Researcher: The target is an Hsp20/alpha crystallin family protein from unclassified Halobacteriales, possibly a single domain of it.

Target sequence: MTDGGAEAVDVHEYDDEIRVVADVPGTSRDRIDVRCDGRAVAIRADRDGPPFVARVDLPAYVDDGSGELQFNNGVLEVTFDRDTDPANIGFH

Starting nanobody: QVQLQESGGGLVQAGGSLRLSCAASGNINDNWNVGWYRQAPGKEREFVAGILSTVKSYADSVKGRFTISRDNAKNTVYLQMNSLKPEDTAVYYCAARKFDSRETYWGQGTQVTVSS

Predicted starting complex, target first:
Amino acid sequence: MTDGGAEAVDVHEYDDEIRVVADVPGTSRDRIDVRCDGRAVAIRADRDGPPFVARVDLPAYVDDGSGELQFNNGVLEVTFDRDTDPANIGFH
Amino acid sequence: QVQLQESGGGLVQAGGSLRLSCAASGNINDNWNVGWYRQAPGKEREFVAGILSTVKSYADSVKGRFTISRDNAKNTVYLQMNSLKPEDTAVYYCAARKFDSRETYWGQGTQVTVSS
């Protein structure tokens, strides 16, 4: 269940990091799963009723080992260090 | 189907360090959310740290002191605990859940006691 933009995942791009922000009320940190494959983030949170489920493509590659999650007051925030290695940009 | 075994607990002085290990009998790869929880006497079990793929999370009370890591080749997740305080005293449990699964597997727990 989503109201008018409540499912929205905001992506903020900075010189040295990418920050993913989502409002996920009605859950707790132990019910939140986040995974990243270097260019996309998947979020799932169990709660009473429908789970929160979101997937977002990142605007740049990130370092695989850098992801850290915070969850405070219903706000999920995950930060990643940008991967600035030119070999990873536009590669595939 | 997955069995988890914690090790590395014990008695340590405040300011000391311990490293906990959670070894799995089955394959726990990057698709598994593995976490450490702790329970002190008379308190509810609380989240300490977790890892799914490369994304890590820490309780505020341990941030900067504890580090979670995964060794997929050994099917093992570690919790490095530095700068230990008496309030870290608890039974520490490992828990694992595959991404998108509701089934959680729990270890038996390992006692950590921090003396002042």

Modeller: Every structure and outcome here is a prediction, and none rests on a binding measurement.

Researcher: With each chain numbered sequentially, what does N31Y+K56H do to the nanobody?

Modeller: The calculation strongly disfavors it. In the starting binder, N31 in CDR1 hydrogen-bonds to target R35, while K56 in CDR2 bonds to the backbone of target G65, G67 and L69. The variant has no reliable pose, so its contacts are unknown, and neither replacement can be singled out. The starting design remains the incumbent.

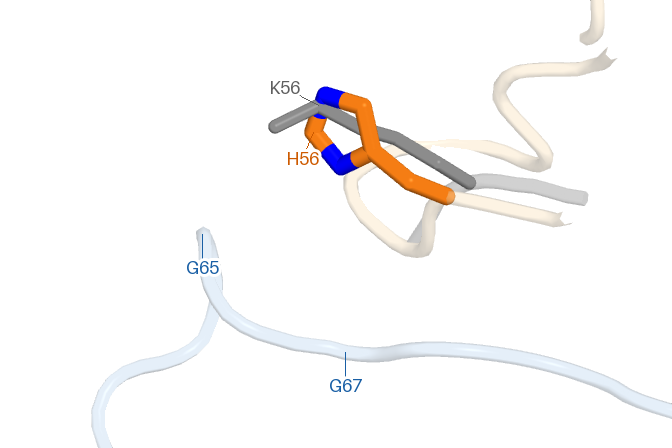
K56H is shown near target G65 and G67, with the old side chain gray, the new one orange and target residues blue. These views use one predicted model apiece and draw its polar contacts as dashes; the text follows the consensus of the predictions, so the two can differ.

Researcher: What about L52E+S57R, both in CDR2?

Modeller: Computed binding goes down sharply. Binder L52 lies against the target strand at D33, V34 and R35, and S57 touches target L69 and hydrogen-bonds to its backbone. No dependable pose emerges. A glutamate might be repelled by D33, and an arginine might crowd the space beside L69, but both ideas are inferences.

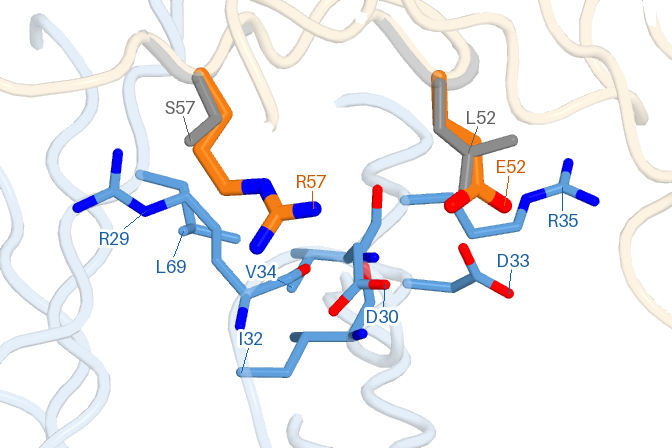
L52E+S57R is laid onto the earlier design's pose, near target R29, D33, V34, R35 and L69.

Researcher: And L52T alone?

Modeller: It scores about level with the incumbent, which stays. Threonine only grazes target I32, D33 and V34, where leucine rests against the strand. Elsewhere, binder V55 gains contact with target E68, and binder T54 loses contact with target G65. Leucine's particular fit seems dispensable, since a small, uncharged polar residue is tolerated.

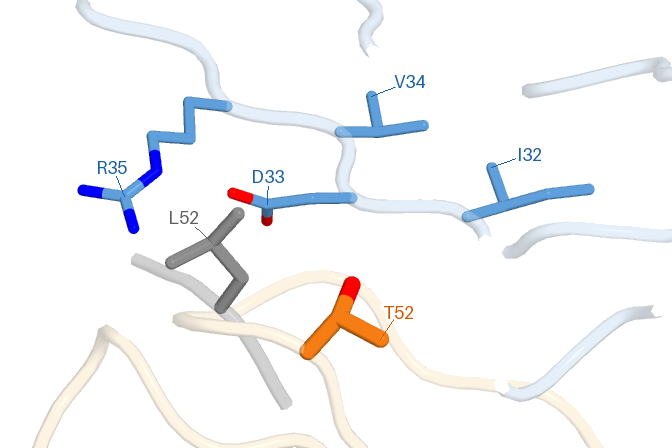
L52T is shown beside target I32, D33, V34 and R35.

Researcher: How does V55L+R102E fare?

Modeller: It is predicted to impair binding. Binder V55 in CDR2 nestles among target V34, R35, G67 and F80. Binder R102 in CDR3 forms a salt bridge with target D46 but also sits near the positive target R44. Reversing its charge could relieve one repulsion and create another, though the pose is too uncertain to tell. Neither replacement is kept.

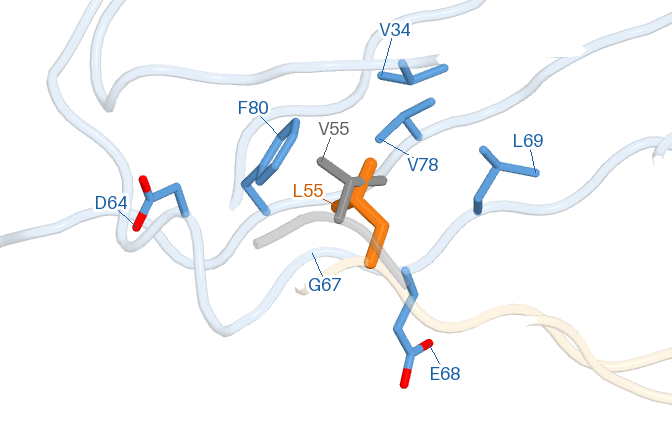
V55L is shown among target residues including V34, G67, L69, V78 and F80.

Researcher: What happens with S57G+Y58G?

Modeller: The predicted effect is strongly negative. In the incumbent's CDR2, S57 engages target L69, and the backbone of Y58 hydrogen-bonds to target R29. The variant cannot be placed with confidence. Adjacent glycines remove both side chains and add flexibility, which may loosen a segment that relies on well-aligned backbone bonds.

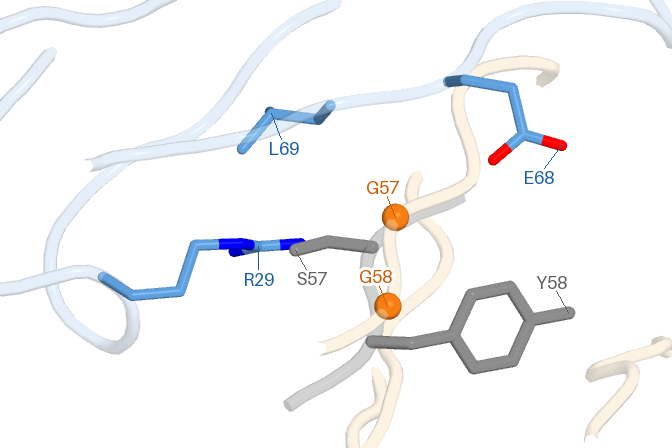
S57G+Y58G is shown with target R29, E68 and L69.

Researcher: What does V55L do by itself?

Modeller: It scores below the incumbent, so this replacement is unfavorable even without R102E. Valine's site is partly hydrophobic, lined by target V34 and F80. Leucine is also hydrophobic but is longer and branches differently, which suggests that shape matters here. There is no trustworthy pose to confirm that.

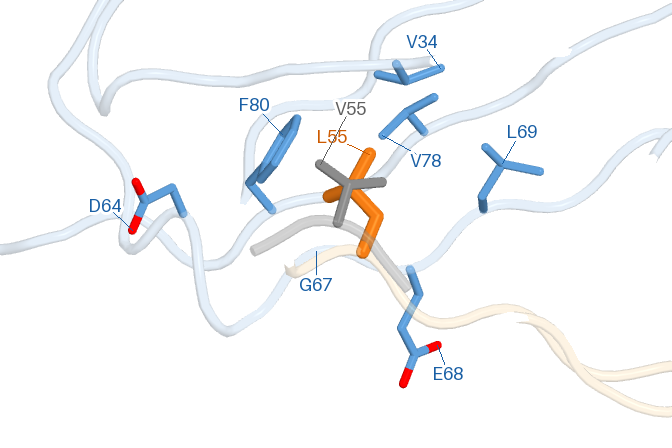
V55L is shown with nearby target residues, including V34, V78 and F80.

Researcher: How about K56H+S57Q?

Modeller: Computed binding goes down. Binder K56 pairs backbone to backbone with target G67 and L69, and binder S57 adds its own bond to the L69 backbone. Different side chains could in principle preserve that pairing, but the variant's placement is unresolved. The histidine ring or the longer glutamine might disturb the alignment.

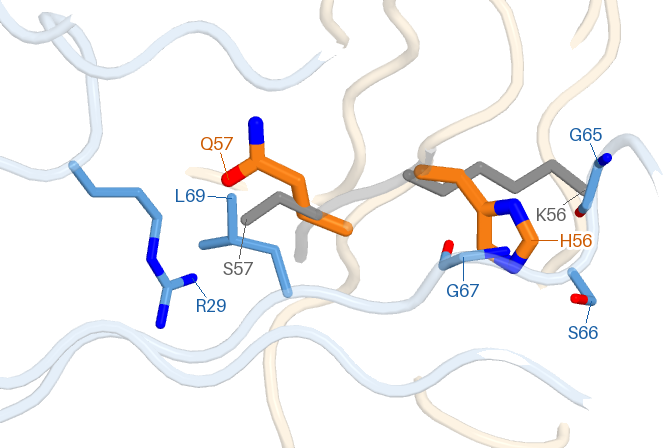
K56H+S57Q is shown beside target R29, G65, S66, G67 and L69.

Researcher: And N31Y on its own?

Modeller: It is disfavored by the calculation. The binder's asparagine hydrogen-bonds to target R35, whereas tyrosine yields no convincing pose. A compact amide can accept a bond from arginine, and a bulky ring probably cannot put its acceptor in the same place.

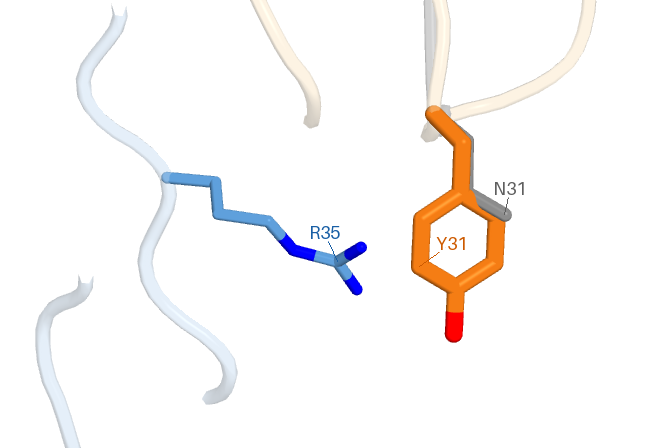
N31Y is laid onto the earlier design's pose beside target R35.

Researcher: What comes of N31L+S53T?

Modeller: It scores far below the incumbent. Both original binder residues meet target R35, and S53 in CDR2 also hydrogen-bonds to the backbone of target C36. Leucine's side chain cannot hydrogen-bond, while threonine keeps a hydroxyl but adds a methyl. Either could upset the fit around R35, though the new contacts cannot be established.

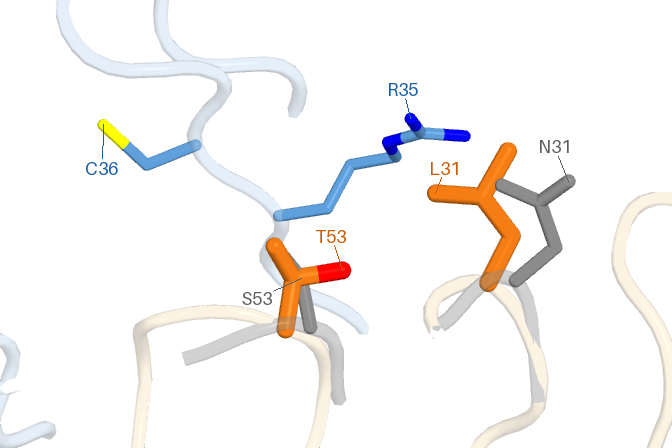
N31L+S53T is laid onto the earlier design's pose near target R35 and C36.

Researcher: What is the prediction for T54I+Y58S?

Modeller: The predicted effect is negative, and the starting design is still the incumbent. Binder T54 in CDR2 touches target D64 and G65 and hydrogen-bonds to the D64 backbone. Isoleucine lacks its hydroxyl, a plausible cost. Binder Y58 reaches target R29 through its backbone, which serine retains, but with the pose uncertain, losing the ring may matter too.

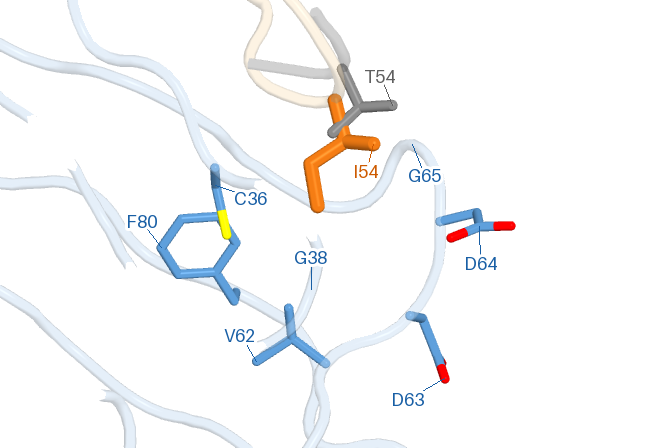
T54I is shown among target residues including C36, D64, G65 and F80.

Researcher: What about F99Q+D100E, in CDR3?

Modeller: Computed binding goes up, and this variant becomes the incumbent. Binder F99 rests against target D33, R35 and R44; glutamine keeps the D33 contact and hydrogen-bonds to R35. At binder position 100, the salt bridge to R44 gives way to simple contact, while the residue's backbone bonds to D33.

Other hydrogen bonds appear as well: the backbone of binder D30 to target R35, binder N33 to the backbone of target I32, and binder R97 to the backbone of target D30. Binder V55 loses contact with target G67. A polar amide may suit this charged surface better than a phenyl ring, but the gain belongs to the pair.

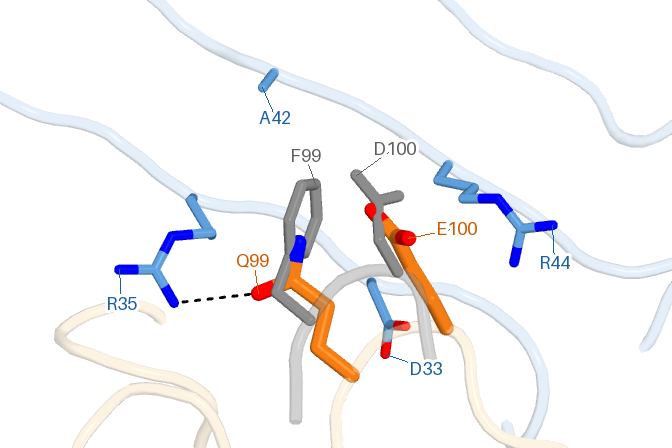
F99Q+D100E is shown with target D33, R35, A42 and R44.

Researcher: On that background, what does S53T+T54S do?

Modeller: It is predicted to impair binding severely. Binder T53 makes fuller contact with target R35, which serine only brushes. Binder S54 keeps the bond to the backbone of target D64 but loses contact with target G65, and the backbone bond from binder E100 to target D33 disappears. Moving a methyl between neighbors may shift how the nanobody sits, although these modest changes hardly explain so large a drop.

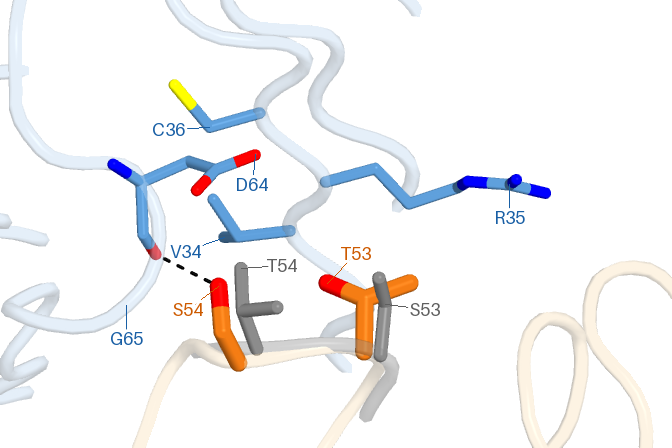
S53T+T54S is shown beside target V34, R35, C36, D64 and G65.

Researcher: And T54Q+Y58F?

Modeller: This pair is heavily disfavored by the calculation. Binder Q54 touches target D64 and G65, with its hydrogen bond moving from the D64 backbone to that of G65. Binder F58 leans on target E68, where tyrosine only skims E68 and L69. Meanwhile, binder L52 and V55 both lose contact with target R35. The longer glutamine may displace CDR2, though its effect is not isolated.

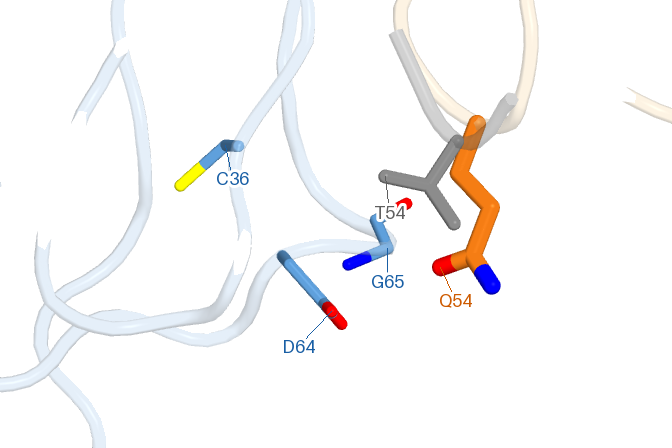
T54Q is shown near target C36, D64 and G65.

Researcher: How does N31G compare?

Modeller: It scores far below the incumbent. Glycine removes the binder's asparagine side chain, the partner of target R35, and leaves no well-defined pose. Since tyrosine is also unfavorable here, the likely requirement is asparagine's combination of size and hydrogen bonding.

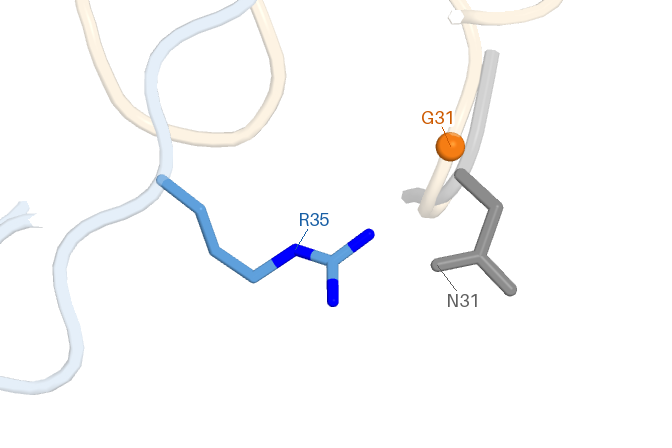
N31G is shown next to target R35.

Researcher: What about K56N?

Modeller: Computed binding goes down steeply. The binder's lysine bonds to the backbone of target G65, G67 and L69, and the asparagine variant has no secure placement. The bonds to G67 and L69 use main-chain atoms that asparagine also has, so they do not readily explain the loss. Lysine's reach or charge may help near G65, which has acidic target residues close by.

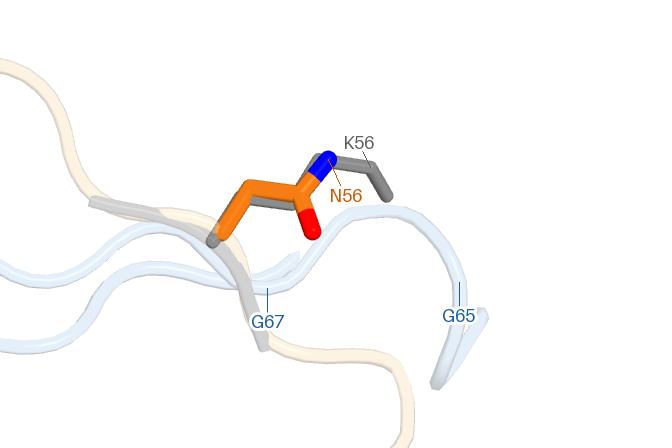
K56N is laid onto the earlier design's pose near target G65 and G67.

Researcher: What happens with K98L+E100D in CDR3?

Modeller: The calculation favors it, and both replacements carry forward. Back as aspartate, binder residue 100 regains the salt bridge to target R44 and keeps its backbone bond to target D33, despite lying near that residue's negative charge. Binder position 98 has no persistent target contact as either lysine or leucine. The salt bridge is a plausible reason for the gain, but an indirect effect of L98 on the loop cannot be excluded.

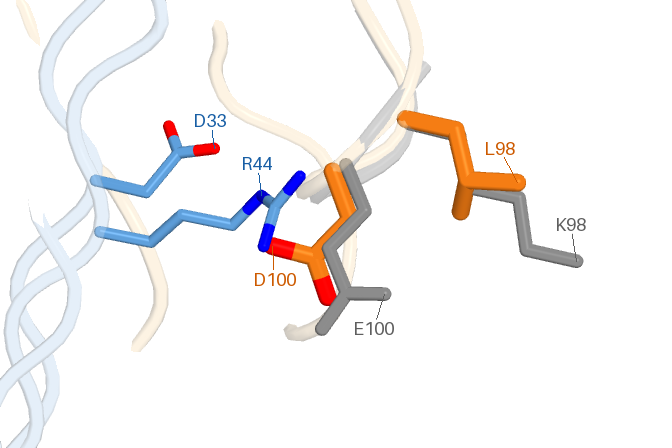
K98L+E100D is shown with target D33 and R44.

Researcher: And N31L+D100K?

Modeller: The predicted effect is large and negative, so the incumbent stands. Leucine removes the binder amide facing target R35, and lysine puts a positive charge where aspartate pairs with target R44. Both look poorly matched to arginine partners, but there is no credible pose, and their shares cannot be separated.

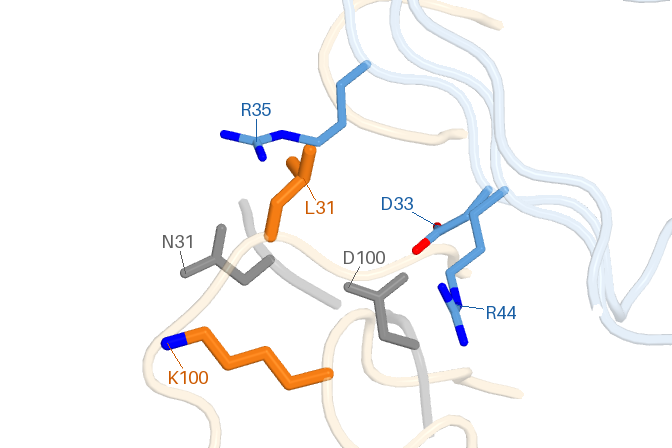
N31L+D100K is shown near target D33, R35 and R44.

Researcher: What does L52Y do?

Modeller: It is predicted to improve binding and becomes the incumbent. Binder L52 contacts target D33 and R35; tyrosine covers both, adds target V34 and hydrogen-bonds to R35. Binder V55 loses its R35 contact, while binder D100 loses both its backbone bond to D33 and its unfavorable closeness to that charge. Tyrosine probably suits this strand by offering a broad surface together with a polar tip.

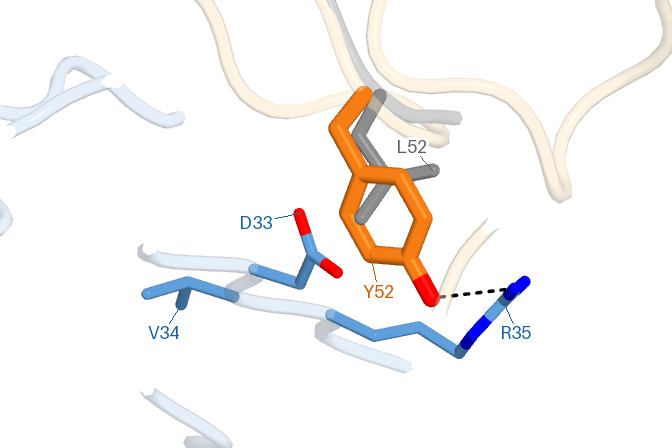
L52Y is shown against target D33, V34 and R35.

Researcher: Which design is best overall?

Modeller: The one carrying L52Y+K98L+F99Q, with position 100 back at its original aspartate. It scores far above the start, and its interface is predicted with confidence.

Final nanobody: QVQLQESGGGLVQAGGSLRLSCAASGNINDNWNVGWYRQAPGKEREFVAGIYSTVKSYADSVKGRFTISRDNAKNTVYLQMNSLKPEDTAVYYCAARLQDSRETYWGQGTQVTVSS

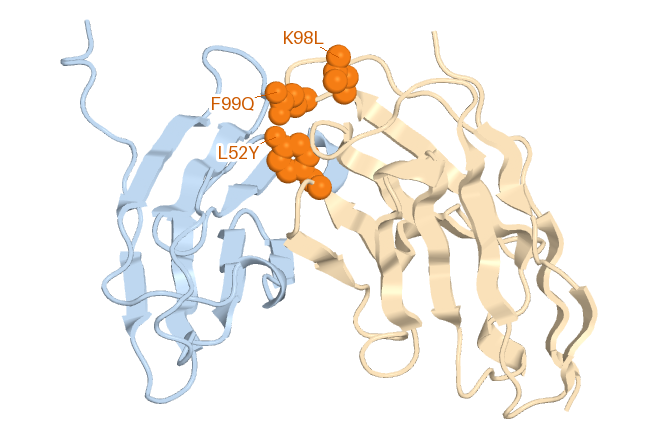
The whole final complex is shown with the target pale blue, the binder pale orange and side chains that differ from the start as orange spheres.

Researcher: What does this target want from a binder?

Modeller: The predictions favor polar partners along the target strand from I32 to R35. Binder N31, Y52 and Q99 hydrogen-bond to target R35, while binder N33 and R97 engage target D33. Salt bridges join binder D100 to target R44 and binder R102 to target D46. Of the retained replacements, only tyrosine at 52 shows a predicted benefit on its own.

In the rest of CDR2, the predictions favor the original residues: small hydroxyl side chains at 53, 54 and 57, valine at 55 against target V34 and F80, and lysine at 56, whose backbone pairs with target G67 and L69.

They argue against tyrosine or glycine at binder position 31, leucine at 55 and asparagine at 56. With less certainty, because the evidence comes from paired replacements, they also discourage an acid at 52, a positive charge at 100, and changes to the residues at 53, 54, 57 and 58.